Side-chain substitutions in a minibinder against an Aspergillus terreus DRBM domain-containing protein

Target sequence: MSAPSSSLSDYWQRELQAHCQKIGLPAPVFHIISDRRGGRTAWSSFVELKVANVSSPYWFDGEYTNNAKEAAAEAALKWLQNPSMTPTFYTGPGAPPTNNMYARNLRR

Starting minibinder: NAPRYEVRVPMSRRRARLPSLYRVAYLVIRAARASGLGPANGELSRDREDRSFTVRYRAAPGESAAAVRAFLRRVRRELLALQ

Here is the predicted structure of the unmutated complex.
């Protein structure tokens, strides 16, 4: 197990895509969001999977959108490989049904 | 080099809170899919001081300007309906 030698910038995105393919899930879809307050803009991402939507645990100070996608991919892959982990799930209108215990806890 | 489009949607000052960024993100994703557009080609920004949302979209090859503009008009309409 090693990162590709020349392309560490998308390591987790590629690993997540390979894992989804291996277990029969559709390819992950990444979404970029930003939020400006106090004169600063924070950037983040979430990755849409068939089984859940997993957010980056971080907001980045600056337009580091690839870093945001990498963080979301890492969280998603680690959760898929160890379902007892508790990543941040998205829950909102139009999202896939949010009937898992973790998504319900995010409302609190 | 790809054509880029955007819409800025100012929200009502009467609301104490802006809609959740993630709620708006899924509204945009749903609208893109309903318009036959790739939802990953969009980007959503919230500005808490301006109390506005901006959606930017980068058209893929084969996506018409008319389809993208119609999508953005739908986003504006649906966002304003959230108020």

Nothing was measured in a lab, so every structure and every effect described here is a computed prediction.

Round 1. E49M replaced a binder loop glutamate that hydrogen-bonded to the backbone of the target's G38. Predicted binding was essentially unchanged, and the starting design remained the baseline. Methionine only grazed the target's R36 and G38, which suggests that this hydrogen bond contributed little.

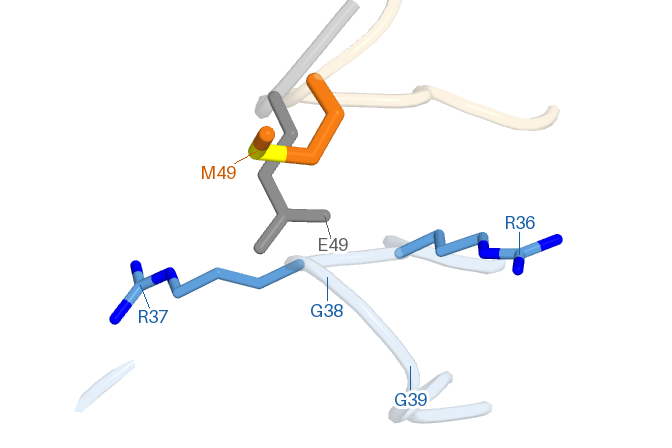
E49M near the target's R36, R37, G38 and G39, with the old side chain in gray, the new one in orange and target residues in blue. These views use one predicted model apiece and draw its polar contacts as dashes; the text goes by what most predictions agree on, which may be fewer bonds.

Round 2. E43Q changed a residue in the binder's second strand that lay against the target's I32 and W43, close to its E63. Predicted affinity increased, making this the baseline. Glutamine kept the I32 contact, the binder shifted, and its E49 gained a salt bridge to the target's R36. Removing a negative charge beside E63 probably relieved repulsion while preserving the side chain's reach.

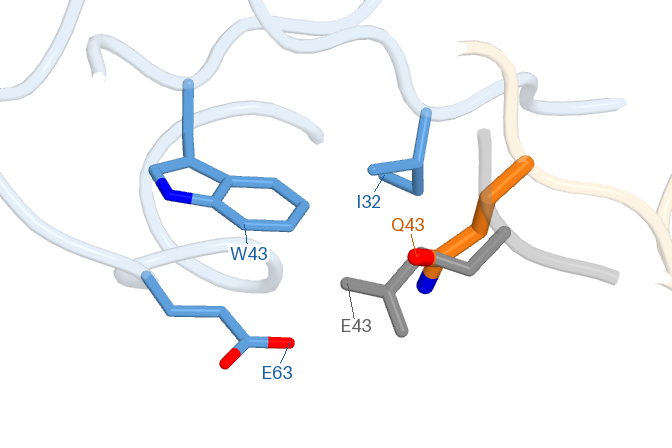
E43Q with the target's I32, W43 and E63.

Round 3. Y26V+R33A altered the binder's first helix, where Y26 had no stable contact in the baseline and R33 formed a salt bridge with the target's E48. The pair came out far behind in the prediction and was dropped. Neither new residue engaged the target, and the binder moved, losing contacts at L21 and E49. The missing salt bridge is a plausible cause, though the tyrosine's removal may also have mattered.

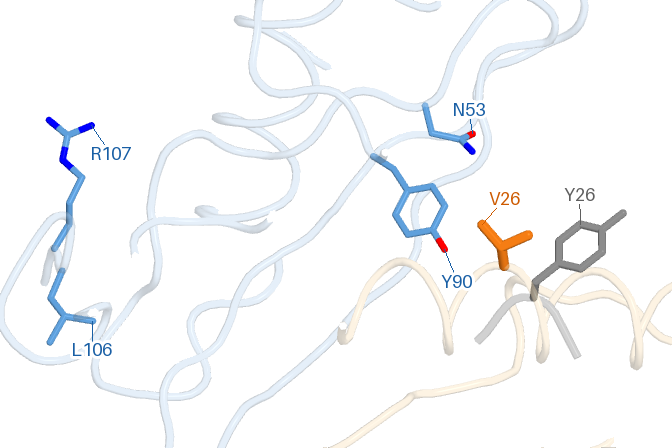
Y26V with the target's N53, Y90, L106 and R107.

Round 4. I29H+A40M+L44M spanned the binder's helix, loop and strand. I29 had rested on the target's H31 and F46, A40 had brushed V29 through H31, and L44 had made backbone hydrogen bonds with I32 and S34. Predicted binding was much weaker, so the baseline stood. M44 preserved the backbone bonds and M40 reached the target's F30, but H29 lost F46 as the binder shifted. Poorer hydrophobic packing may explain this, although the three effects could not be separated here.

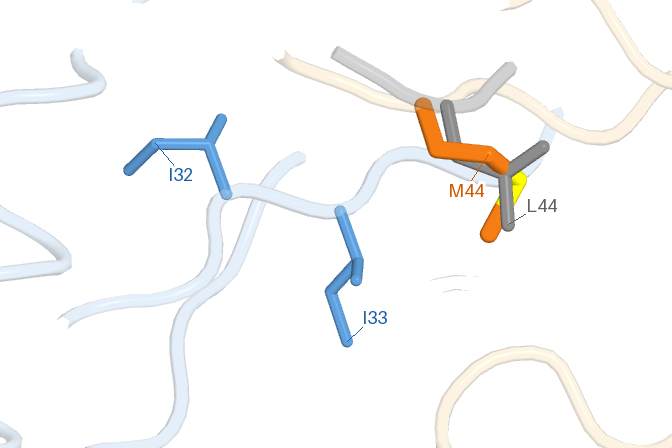
L44M beside the target's I32 and I33.

Round 5. Y22R+D47N+R48A replaced a helix tyrosine lying on the target's I33 and F46, a strand aspartate paired with its R36, and a loop arginine that bridged to its D35 while sitting near the like-charged R37. Predicted affinity decreased, and none was kept. R22 found hydrogen bonds to the target's Y90 and G92, but the binder shifted and lost the salt bridges from positions 47, 48 and 49. The new bonds apparently could not make up for those charge pairs and the tyrosine's packing.

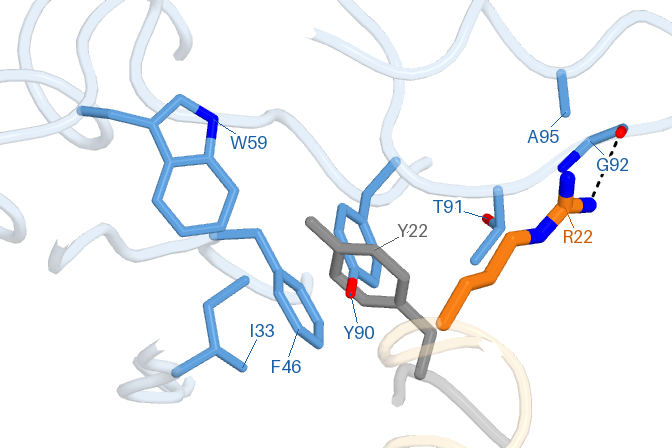
Y22R among the target's I33, F46, W59, Y90, T91, G92 and A95.

Round 6. Y26G+I29T changed the binder's Y26, which lacked a consistent partner, and I29, which sat on the target's H31 and F46. The variant fell well behind the baseline in the prediction and was discarded. T29 reached only H31, and in the altered pose the binder's Y22 left the target's I33 for Y90. Threonine offers less hydrophobic surface than isoleucine and glycine tends to destabilize helices, so either could have contributed.

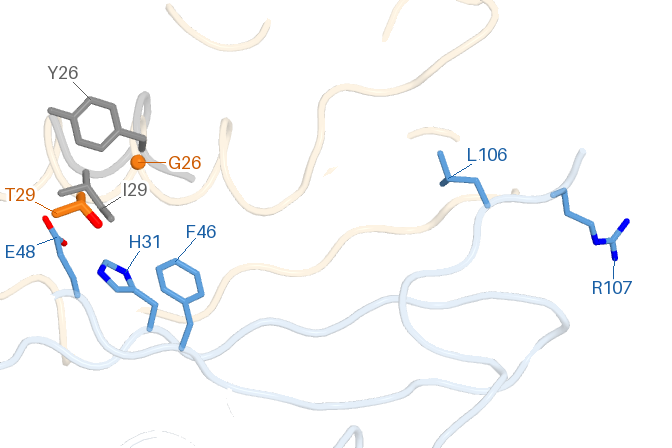
I29T and Y26G with the target's H31, F46, E48, L106 and R107.

Round 7. Q43N+E49G shortened two binder side chains. Q43 had touched the target's I32, while E49 had paired with R36 and hydrogen-bonded to the backbone of G38 and G39. Predicted affinity dropped sharply, and the baseline stayed. N43 still reached I32, but G49 held no contact and the pose changed. Since methionine had been tolerated at 49 in the starting design, loop flexibility or the shorter reach at 43 may have mattered alongside the lost bonds.

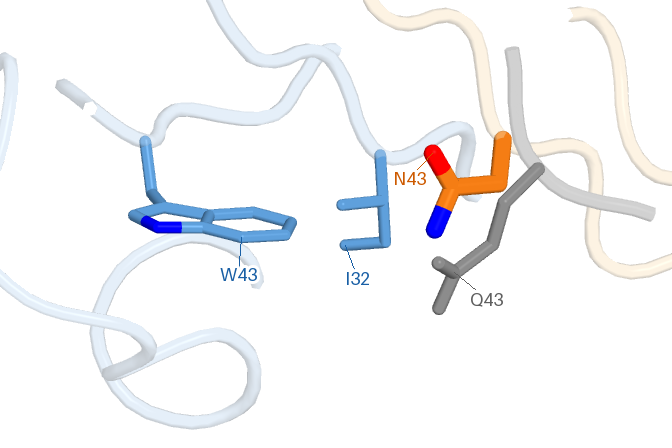
Q43N beside the target's I32 and W43.

Round 8. R33F+P39A removed the binder arginine paired with the target's E48 and a loop proline resting on its H31. Binding was predicted to be far weaker, and both were set aside. Neither replacement made a lasting contact, and the binder shifted. Phenylalanine cannot pair with a carboxylate, and alanine lacks proline's rigidity, so both the charge pair and the loop's shape may have suffered.

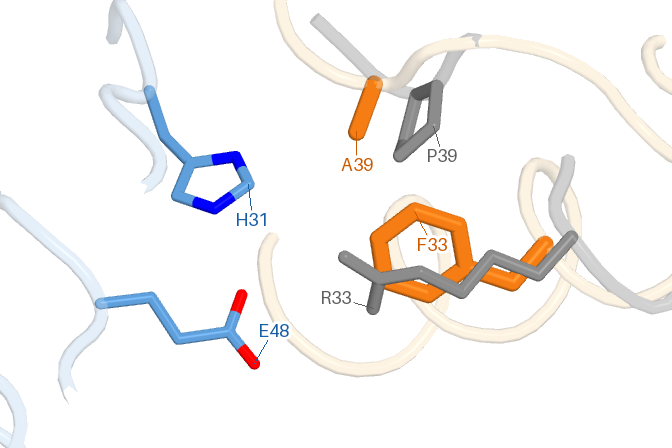
R33F and P39A with the target's H31 and E48.

Round 9. R23A+R33W+E49K replaced the binder's R23, which had no regular partner, and two residues in salt bridges, R33 with the target's E48 and E49 with its R36. This combination came out far behind in the prediction and was not kept. No reliable bound structure emerged, so new contacts could not be read. Presumably tryptophan gave up one charge pair while lysine turned the other into a repulsion.

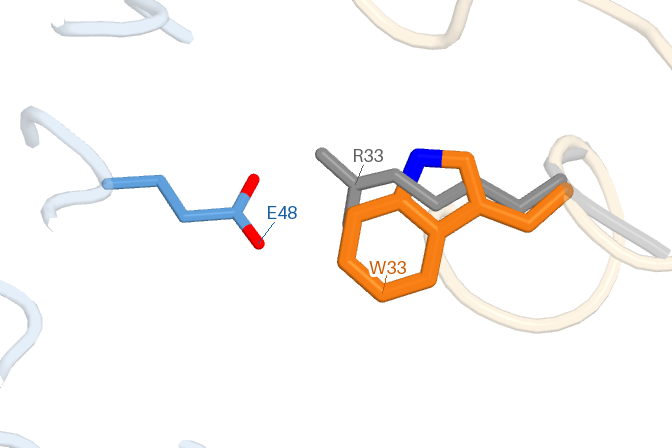
R33W near the target's E48, overlaid on the baseline's pose.

Round 10. L44Q+D47V altered the binder strand at L44, whose backbone bonded to the target's I32 and S34, and D47, which formed a salt bridge with its R36. A large decrease in predicted affinity left the baseline in place. The binder's position on the target was uncertain. Valine cannot pair with arginine, and a polar side chain at 44 might have disturbed the packing that supports the strand.

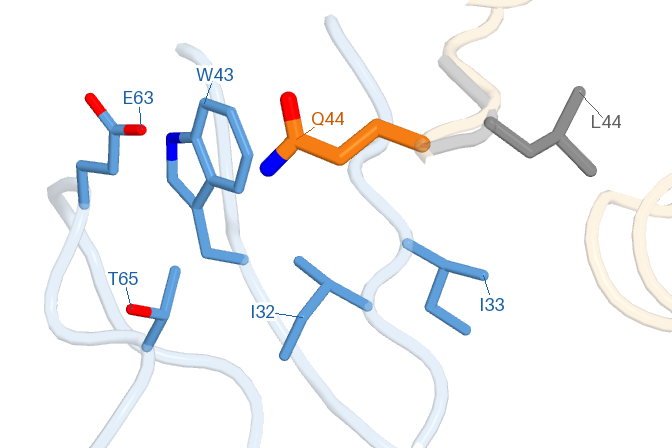
L44Q overlaid on the baseline's pose, with the target's I32, I33, W43, E63 and T65.

Round 11. I29H, on its own, replaced the binder isoleucine lying across the target's H31 and F46. Predicted binding was much weaker, and isoleucine stayed. Histidine hydrogen-bonded to the target's H31 and E48 but left F46, while the binder's P39 and E49 also lost contacts. Added hydrogen bonds seem a poor trade for hydrophobic packing here, and this substitution alone could account for round 4.

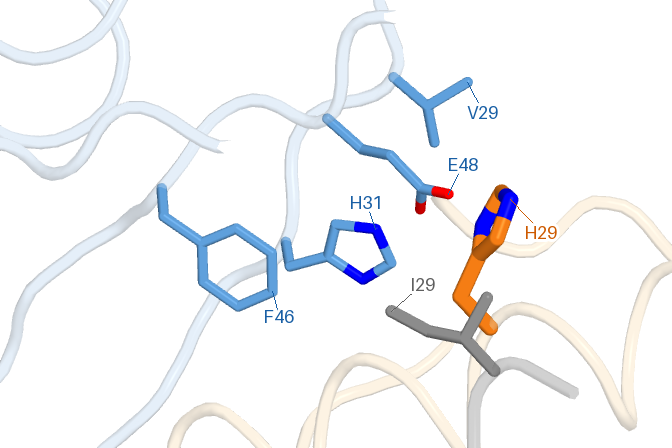
I29H with the target's V29, H31, F46 and E48.

Round 12. A31V+R48H changed a binder helix alanine with no persistent target contact and the loop arginine that paired with the target's D35 but lay against its R37. The variant came out ahead in the prediction and became the baseline. V31 remained unengaged, while H48 hydrogen-bonded to both D35 and R37 and kept its backbone bond to R36. The binder's Y26 also reached the target's F46, though E49 lost its salt bridge. A largely neutral histidine may suit a site between opposite charges, but an indirect benefit from valine remains possible.

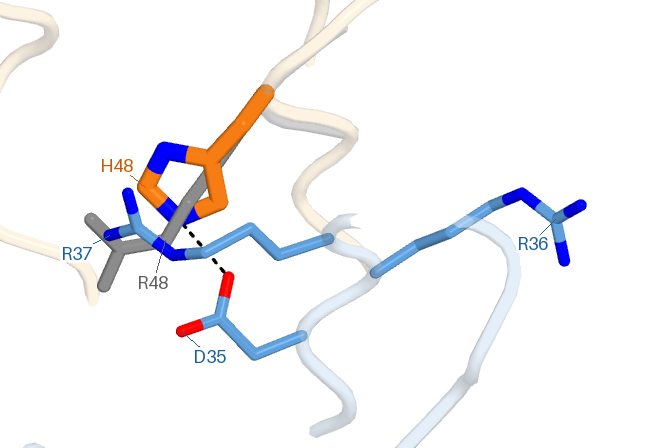
R48H with the target's D35, R36 and R37.

Round 13. D47K+E49L removed two binder acids, D47 paired with the target's R36, and E49 touching its R37 and the G38 backbone. Predicted affinity fell steeply, and neither was carried forward. No dependable pose was obtained. Adding lysine while removing both acids likely left this part of the binder too positive for the target's adjacent arginines.

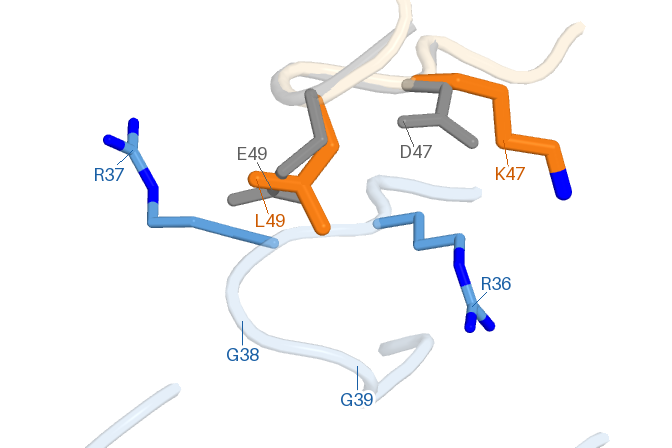
E49L and D47K overlaid on the baseline's pose, near the target's R36, R37, G38 and G39.

Round 14. S45G removed a binder strand serine that hydrogen-bonded to the target's S34. The prediction put it about level with the baseline, which was retained. Glycine made only marginal contact with S34, so the serine's bond appeared dispensable.

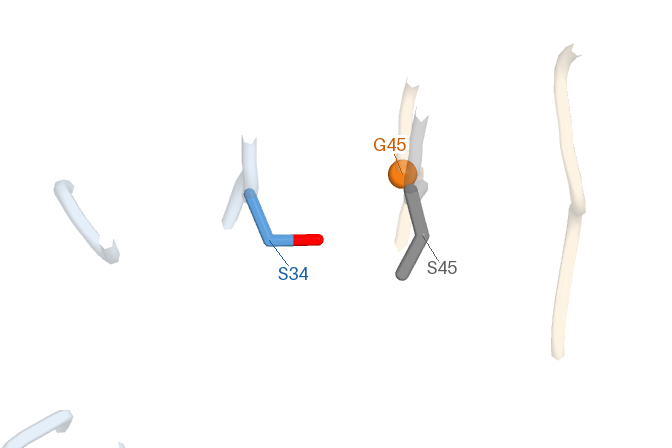
S45G beside the target's S34.

Round 15. L44V shortened the binder residue whose backbone paired with the target's I32 and S34. Predicted binding hardly changed, and leucine was kept. Valine held the S34 bond, though the I32 bond and the binder's P39 contact with the target's H31 disappeared. As a hydrophobic residue that favors strands, valine may have preserved enough of the pairing.

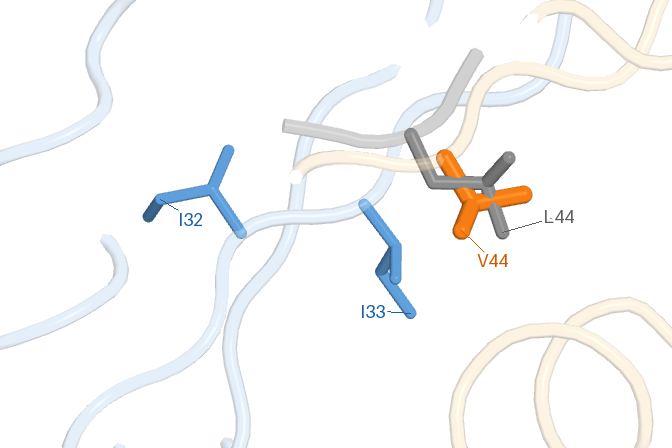
L44V beside the target's I32 and I33.

Round 16. A25S+A40G+G42A changed a binder helix alanine resting on the target's F46, a loop alanine skimming V29 through H31, and a strand glycine without a stable contact. Predicted binding was stronger, and all three entered the baseline. S25 kept F46 and hydrogen-bonded to the target's Y90, while G40 and A42 touched the target only lightly. The binder's L21 and Y22 left the target's I33, and Y22 also left F46, as both engaged the loop from Y90 to G92. The serine hydroxyl may have encouraged this, but it was never tested alone.

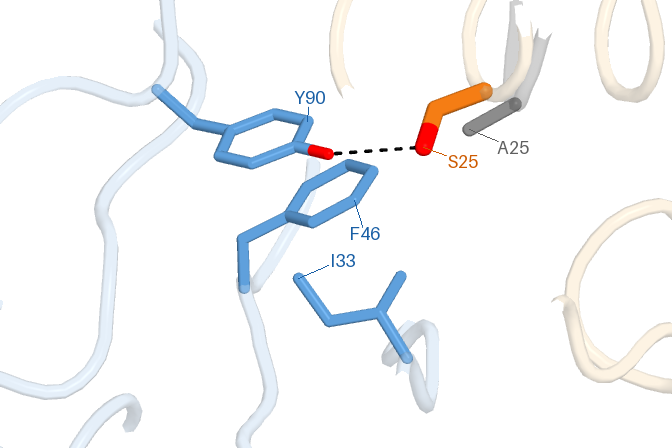
A25S with the target's I33, F46 and Y90.

The best design, with far stronger predicted binding than the start and a confidently modelled interface, carried A25S+A31V+A40G+G42A+E43Q+R48H: NAPRYEVRVPMSRRRARLPSLYRVSYLVIRVARASGLGPGNAQLSRDHEDRSFTVRYRAAPGESAAAVRAFLRRVRRELLALQ

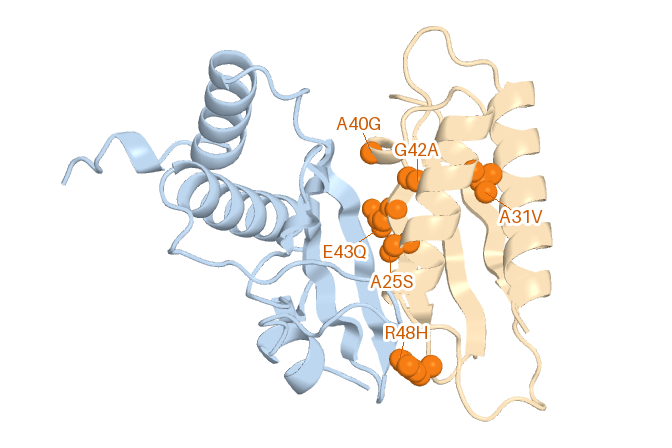
The final complex, with the target in pale blue, the binder in pale orange and side chains that differ from the start as orange spheres.

The predictions favor a binder strand whose backbone, at positions 44 and 46 and on into 48, pairs with the target's I32 to R36. Along it, they favor neutral glutamine at 43 near the target's E63, arginine at 46 opposite D35, aspartate at 47 opposite R36, and probably histidine at 48 between D35 and R37. Position 44 tolerated valine and 45 tolerated glycine.

On the binder's helix, the clearest preference is for hydrophobic I29 over the target's H31 and F46. The best model also used L21 against the target's W59, Y22, S25 and Y26 around its Y90, and R33 against its E48. The predictions argue against polar residues at 29 and an acid at 43. Less firmly, because those substitutions came in combinations, they discourage removing the charge at 33 or 47, or placing lysine near the target's R36 and R37.